Student: A glutamate juts from a helix of our target, the ribosomal subunit interface protein from Sinobacterium. How does our nanobody binder meet it?

The target sequence is: MQKQLQLVFNHVESSDGLKELAATLLEKIESLNSDITSCHIVFAAEPNHQFSVTIEMQAMHNAFESTATDADAYSALRQAFKKLNRILQDHSGKLRASRYDSEQPVVEEPYDTDQEEAVA

The starting binder is: QVQLQESGGGLVQPGGSLRLSCAASGRTSSTDAMSWFRQAPGKEREFVATAVGGSGRTFYADSVQGRFTVSRDNAKNTVYLQMNSLKPEDTAVYYCAIKVLDPNFDYERYWGQGTQVTVSS

Computed backbone of the complex, before any changes:
């Protein structure tokens, strides 16, 4: 069954390149997080040659949202997905913490974002 | 590094079919996107189709929707493009590409050298 990915372009020329990147970033997030059921992405033009990207995602029985703005729509899309991944990972950490009475190993390795903390 | 090798191009009649293959070697992942692009003489390179790894998600340019099918064999790290109902306007050099994502959601894209598809009576 194909997971839903919906893209909306508001005053932004649609681009197969942006669609390809969105699908690729969604696959990466799906490999890192469980229970993702839908993804809705809005590209919008902003003043001064800026683009905003808003992602609404259904995951882990919850709704999550991120937004990013950049002069480059591809960069804004990547930034929005990076934020969303952080939000999803933080939520997963809270779920594991609230279920610590169930034995789930290996949630304390901060391997995605903690390179700078390896020194501290 | 990632290297891509396309094969399967050739000359076909309008209405005919071809199947392209592209094998990736080097540092790749089953979550990487493998895509087909094409470039006709005097035109910019355009997107054709993508197969994103693990989930089997695919999407297509409007111009090929319903005629082309992209698929992927993750064990062989190979993407295929089945091209049916070919038209003269499909004549182009077809390029395979892969996006390799790092943990920071940055990516590098690698390209193959291309394979010629010619649709002509």
């Amino acid at each position: 069954m194909q997971k839903q990915l919906q893209l909306v372009f508001n005053h932004v020329e649609s681009s197969d390149g942006l669609k390809e990147l969105a699908a690729t970033l969604l696959e990466k997030i799906e490999s890192l997080n469980s229970d993702i059921t839908s993804c809705h992405i809005v590209f919008a033009a902003e003043p001064n040659h800026q683009f905003s990207v808003t992602i609404e995602m259904q995951a882990m029985h919850n709704a999550f949202e991120s937004t990013a703005t950049d002069a480059d729509a591809y960069s804004a899309l990547r930034q929005a997905f990076k934020k969303l991944n952080r939000i999803l990972q933080d939520h997963s950490g809270k779920l594991r913490a609230s279920r610590y009475d169930s034995e789930q190993p290996v949630v304390e390795e901060p391997y995605d974002t903690d390179q700078e903390e390896a020194v501290a | 590094q990632v290297q891509l090798q396309e094969s399967g191009g050739g000359l076909v009649q309008p209405g005919g079919s071809l199947r392209l293959s592209c094998a990736a070697s080097g540092r790749t992942s089953s979550t990487d996107a493998m895509s087909w692009f094409r470039q006709a003489p005097g035109k910019e390179r355009e997107f054709v189709a993508t197969a994103v790894g693990g989930s089997g998600r695919t999407f297509y340019a409007d111009s090929v929707q319903g005629r082309f099918t992209v698929s992927r064999d993750n064990a062989k790290n190979t993407v295929y493009l089945q091209m049916n109902s070919l038209k003269p306007e499909d004549t182009a050099v077809y390029y395979c590409a892969i996006k390799v994502l790092d943990p920071n959601f940055d990516y590098e894209r690698y390209w193959g050298q291309g394979t010629q598809v010619t649709v002509s009576s």

Tutor: That is target Glu20, numbering sequentially along each chain rather than by an antibody scheme. Binder Lys99 and Arg109 form salt bridges with it, and Ser35 adds a hydrogen bond. All structures and binding verdicts here are computed, not measured.

Student: Each variant faces the best design so far, the reference. Does swapping binder valine 100 to arginine improve or worsen binding?

Tutor: Neither; the prediction looks neutral, so the reference stays. Neither side chain makes lasting contact with the target from this spot in the CDR3 loop.

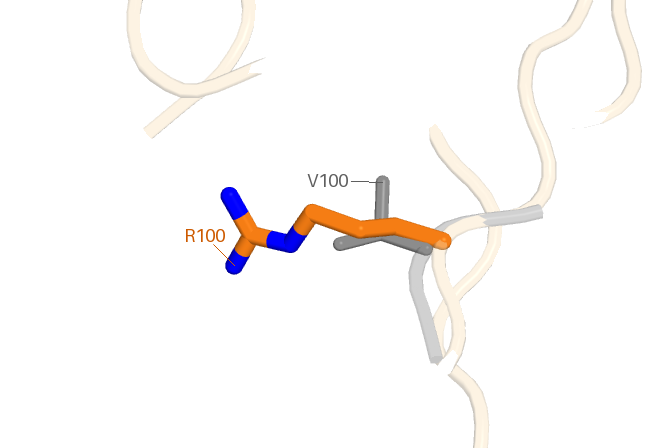
Valine 100 to arginine, with the old side chain gray and the new orange; target residues, blue in close-ups, are too distant to appear. These views use one predicted model apiece and draw its polar contacts as dashes; a bond that most other predictions lack is treated as absent in the text.

Student: Real talk, is serine 55 to leucine bad news?

Tutor: No, it's predicted to be neutral, and serine stays. This CDR2 serine hydrogen-bonds to target Glu27 through backbone and side chain, whereas leucine simply rests against it. The added packing may offset the lost bonds.

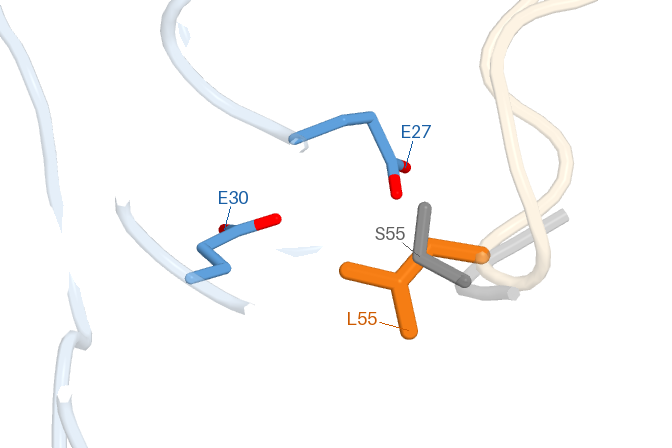
Serine 55 to leucine, beside target Glu27 and Glu30.

Student: Tell me plainly whether valine 52 to serine with phenylalanine 105 to tyrosine helps or harms.

Tutor: It harms predicted binding greatly, leaving no reliable placement on the target. In the reference, CDR2's Val52 touches target Ala23 and Glu27, while CDR3's Phe105 nestles among target Leu25, Leu32 and Phe81. A hydroxyl may be unwelcome in that greasy pocket, but either swap could be responsible.

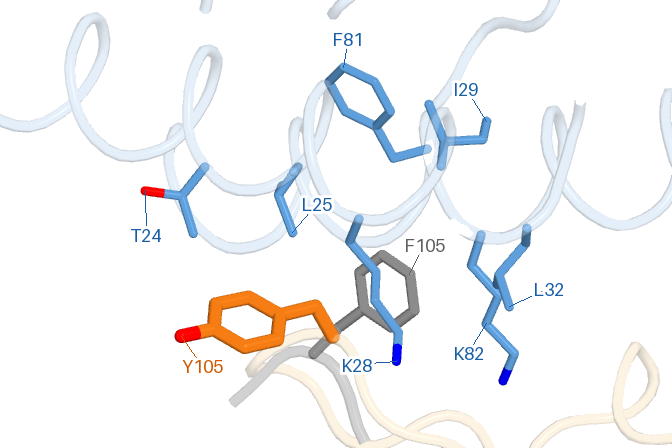
Phenylalanine 105 to tyrosine, among target Leu25, Ile29, Leu32 and Phe81.

Student: Would trading the reference for lysine 99 to leucine plus arginine 109 to aspartate improve our hit?

Tutor: No, a large predicted setback, with no dependable binding geometry. Both CDR3 positions give up the positive charges that pair with target Glu20. Aspartate may also repel that glutamate, though this pair cannot separate the effects.

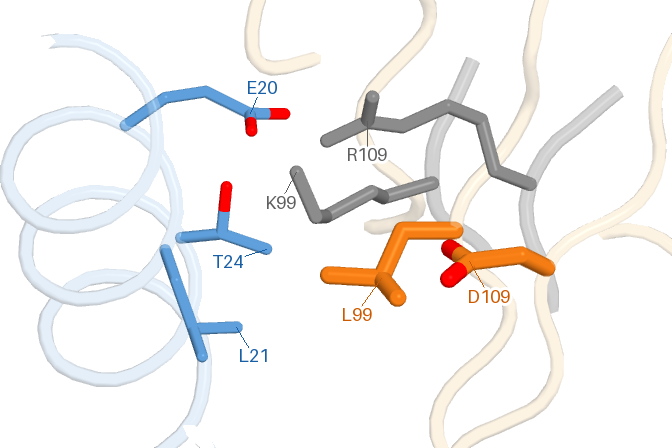
Lysine 99 to leucine and arginine 109 to aspartate, near target Glu20, Leu21 and Thr24.

Student: Does glycine 54 to tyrosine with phenylalanine 105 to arginine improve or worsen binding?

Tutor: It worsens the prediction sharply, and the binder's position becomes uncertain. Gly54 in CDR2 normally makes a backbone hydrogen bond to target Glu27. A bulky ring might crowd that turn, and burying arginine's charge in the hydrophobic pocket is probably costly.

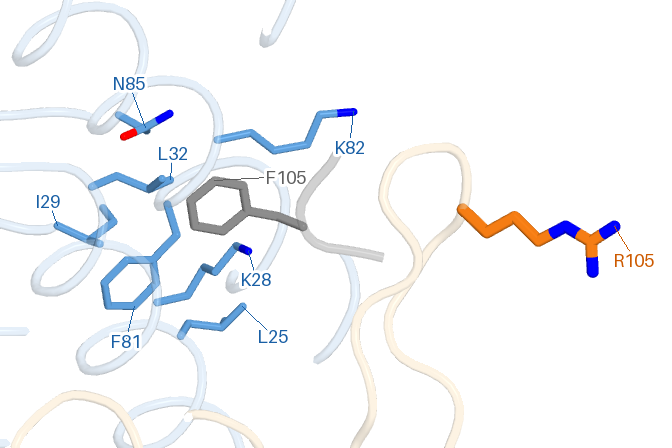
Phenylalanine 105 to arginine, overlaid on the earlier design's pose, among target Leu25, Leu32 and Phe81.

Student: Is threonine 50 to tyrosine with phenylalanine 105 to methionine bad news?

Tutor: Yes, predicted binding suffers, and no trustworthy pose emerges. Thr50 in CDR2 lies against target Glu20, where tyrosine may be too large. Methionine is hydrophobic but may fill the pocket less well than a flat ring. Either could explain the loss.

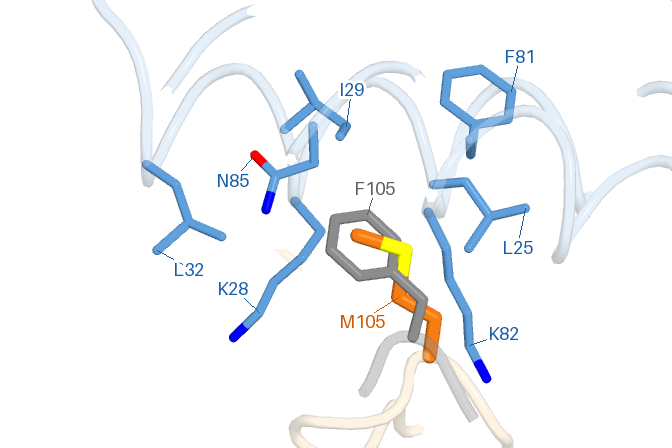
Phenylalanine 105 to methionine, surrounded by target Leu25, Ile29, Leu32 and Phe81.

Student: Does phenylalanine 59 to tryptophan help or harm?

Tutor: Neither, really, by prediction, so phenylalanine stays. Both rings lean from CDR2 onto target Lys19 and Ala23. The larger tryptophan also reaches target Leu5, without evident benefit.

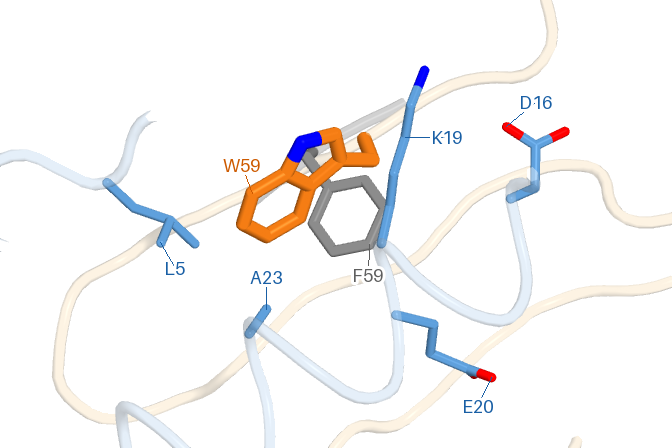
Phenylalanine 59 to tryptophan, near target Leu5, Lys19 and Ala23.

Student: Would phenylalanine 59 to threonine plus lysine 99 to asparagine improve on the reference?

Tutor: No, it's a major computed setback, without a convincing complex. The ring against target Lys19 and Ala23 goes, as does the charge paired with Glu20. Both replacements are short and polar, and may fail to reach those surfaces.

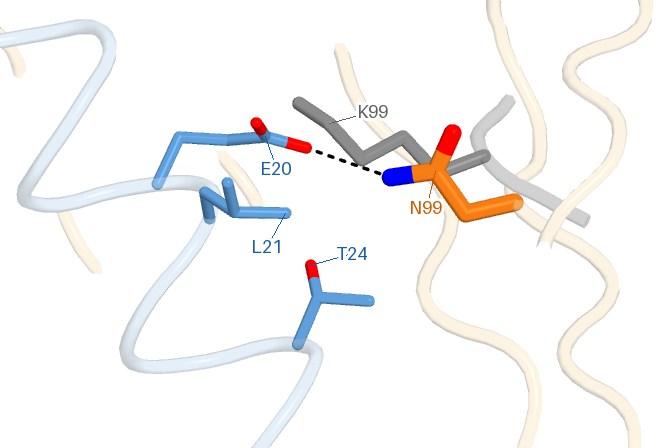
Lysine 99 to asparagine, near target Glu20, Leu21 and Thr24.

Student: Can you tell me whether leucine 101 to valine improves or worsens binding?

Tutor: It improves predicted binding greatly, and this variant becomes the reference. Leucine in this CDR3 position touches target Thr24 and Lys28. Valine sits against Leu25 and Lys28 and gains a backbone hydrogen bond to Lys28. The shorter side chain plausibly lets the loop settle closer to the helix.

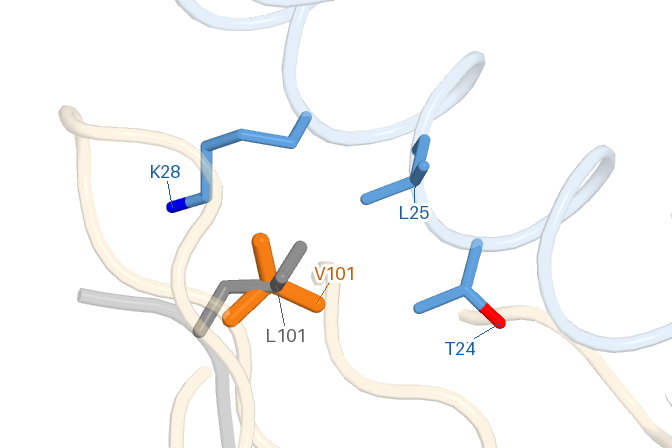
Leucine 101 to valine, beside target Thr24, Leu25 and Lys28.

Student: Honestly, is threonine 58 to serine with lysine 99 to leucine bad news?

Tutor: No, good news: predicted binding rises, and both swaps carry forward. Position 58 in CDR2 has no persistent target contact before or after. Leu99 gives up the salt bridge but lies against target Glu20, Leu21 and Thr24, so nonpolar packing may replace the charge pair, although neither swap is isolated. That also casts suspicion on Asp109 in the earlier variant containing Leu99.

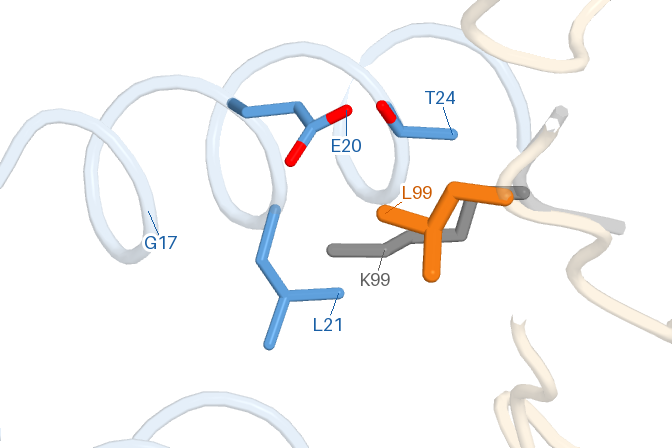
Lysine 99 to leucine, facing target Gly17, Glu20, Leu21 and Thr24.

Student: Tell me plainly whether threonine 31 to serine with valine 101 to isoleucine helps or harms.

Tutor: It harms modelled binding, so neither is kept. In CDR1, Ser31 touches target Glu27 and Lys28 but lacks threonine's hydrogen bond to Lys28. Ile101 keeps valine's packing yet loses the backbone bond to that same lysine. Either missing bond could matter.

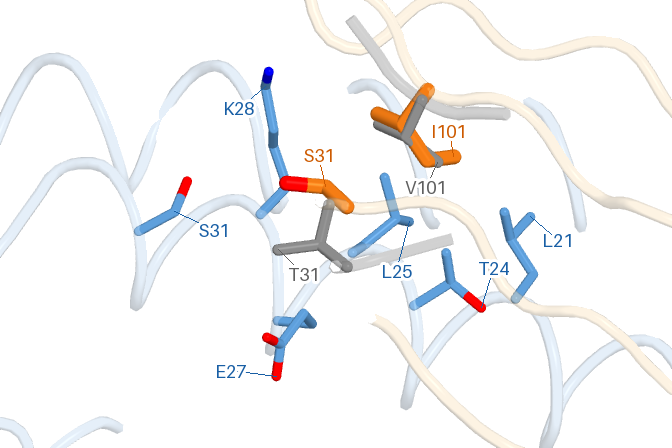
Valine 101 to isoleucine and threonine 31 to serine, along target Thr24, Leu25, Glu27 and Lys28.

Student: Would adopting threonine 31 to glycine and threonine 50 to glutamate improve our hit?

Tutor: No, a severe predicted setback, with no credible docking. Glycine removes the side chain that meets target Glu27 and Lys28. Glutamate brings negative charge to a position touching target Glu20, where repulsion seems likely.

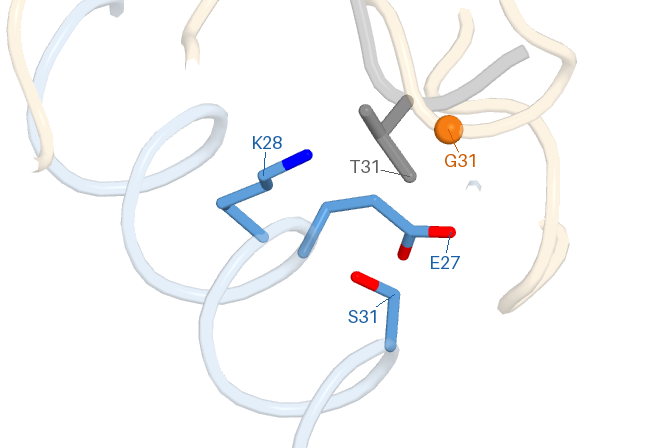
Threonine 31 to glycine, near target Glu27, Lys28 and Ser31.

Student: Does threonine 50 to glutamate improve or worsen things when paired with tyrosine 107 to phenylalanine?

Tutor: The pair worsens expected binding drastically, and the pose is unresolved. Tyr107 in CDR3 lies against target Leu21 and Arg78, and phenylalanine removes only its hydroxyl. Glu50, shared with the previous variant, is the likelier culprit, but that remains an inference.

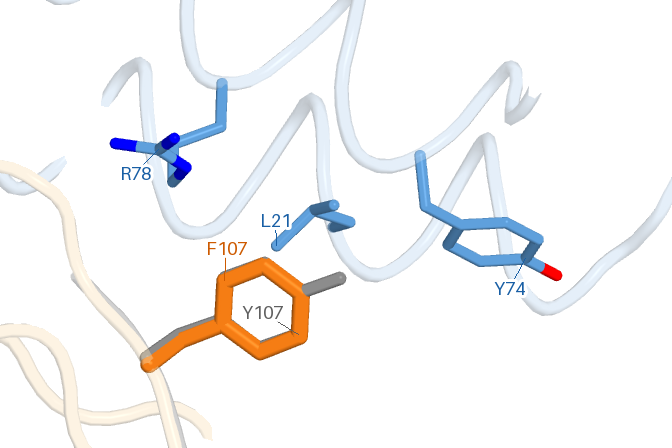
Tyrosine 107 to phenylalanine, beside target Leu21, Tyr74 and Arg78.

Student: Is leucine 99 to asparagine with arginine 109 to proline bad news?

Tutor: Yes, predicted binding suffers badly, and the binder cannot be placed reliably. Leucine's nonpolar contact with target Glu20, Leu21 and Thr24 is given up, along with arginine's salt bridge to Glu20. Proline might also distort the loop.

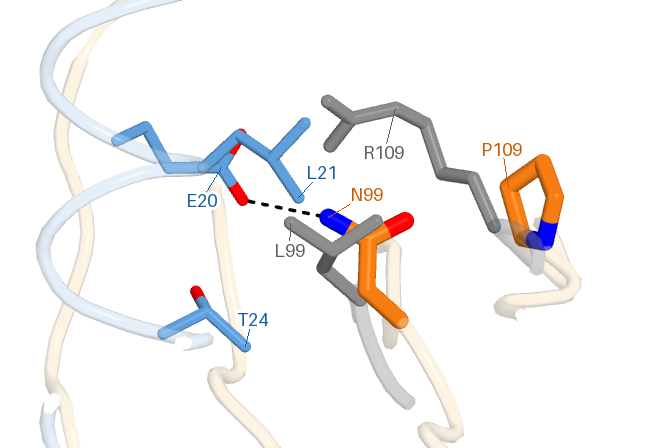
Leucine 99 to asparagine and arginine 109 to proline, near target Glu20, Leu21 and Thr24.

Student: Does arginine 109 to tyrosine help or harm?

Tutor: Neither, really; the prediction is about level, and arginine stays. Tyrosine trades the salt bridge for a hydrogen bond and packing with target Glu20. That glutamate also gains contact with binder Ala33 and a hydrogen bond from binder Thr50. Neutral partners can apparently stand in for the charge.

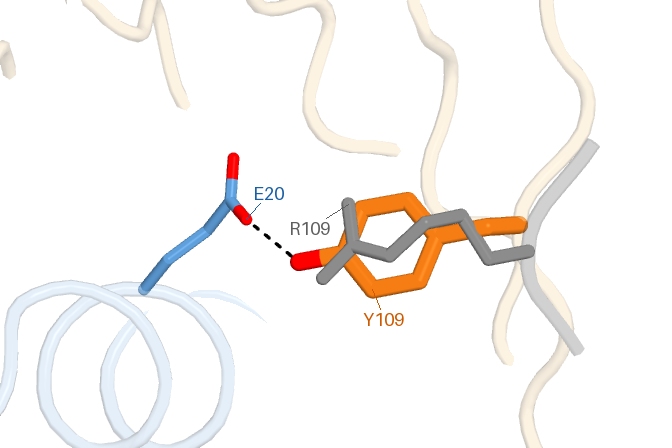
Arginine 109 to tyrosine, next to target Glu20.

Student: Would replacing the reference with glycine 54 to serine plus valine 100 to arginine improve our hit?

Tutor: Yes, a predicted improvement, and both swaps join the reference. Ser54 only grazes target Glu27, where glycine makes a backbone hydrogen bond, and position 100 still has no stable target contact. The contacts don't explain the gain. Arg100 alone looks neutral, which hints at serine, but that comparison uses the starting design.

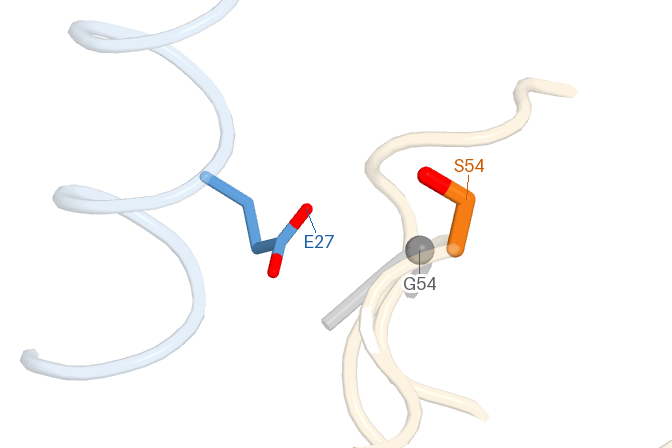
Glycine 54 to serine, beside target Glu27.

Student: Does leucine 99 to asparagine, on its own, improve or worsen binding?

Tutor: It worsens predicted binding greatly, so leucine stays. Leucine presses against target Glu20 and Leu21, while asparagine merely brushes Thr24. Elsewhere, binder Arg57 loses its hydrogen bond to the backbone of target Lys3, and binder Phe105 gains a backbone bond to target Arg78. Position 99 seems to need a stretch of hydrocarbon, which both lysine and leucine supply.

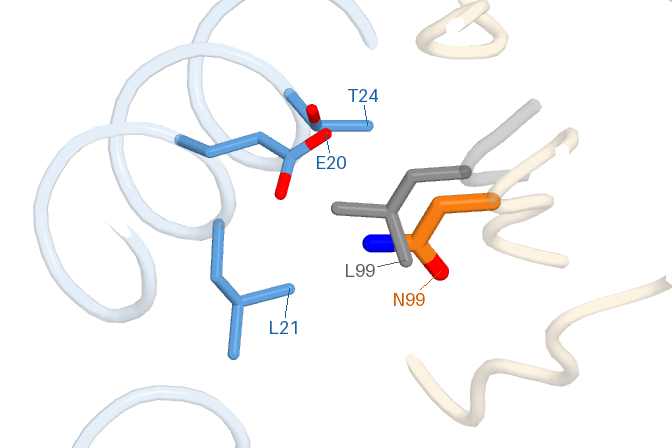
Leucine 99 to asparagine, facing target Glu20, Leu21 and Thr24.

Student: Which design comes out best?

Tutor: The one combining glycine 54 to serine, threonine 58 to serine, lysine 99 to leucine, valine 100 to arginine and leucine 101 to valine. It is predicted to bind far better than the start, with a confidently modelled interface.

Its sequence is: QVQLQESGGGLVQPGGSLRLSCAASGRTSSTDAMSWFRQAPGKEREFVATAVGSSGRSFYADSVQGRFTVSRDNAKNTVYLQMNSLKPEDTAVYYCAILRVDPNFDYERYWGQGTQVTVSS

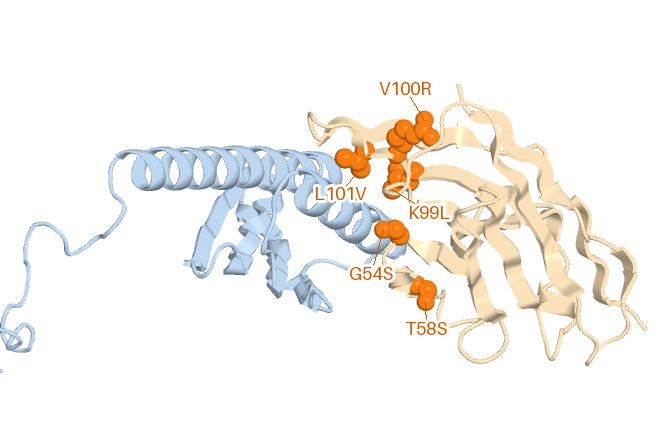
The whole final complex, with the target pale blue, the binder pale orange and side chains that differ from the start as orange spheres.

Student: So what does this target want from a binder?

Tutor: The predictions favor a CDR3 that lays well-fitted hydrophobic side chains along the target's helices. The clearest cases are compact valine at 101, whose backbone bonds to target Lys28, and leucine at 99, against target Glu20 and Leu21. They also favor keeping Phe105 in the pocket lined by target Leu25, Ile29, Leu32 and Phe81, though its replacements all come with a second swap.

Around that core, they favor polar partners for the target's charges. Target Glu20 takes a hydrogen bond from binder Ser35 and accepts arginine or tyrosine at 109. Binder Thr31 meets target Lys28, binder Ser55 and Arg57 meet target Glu27, and binder Asp106 pairs with target Arg78. Binder positions 55, 59 and 100 show some latitude.

The predictions argue against asparagine at 99 and the longer leucine at 101. On the weaker evidence of paired swaps, they also discourage isoleucine at 101, trimming Thr31, and placing acidic side chains at 50 or 109, next to target Glu20.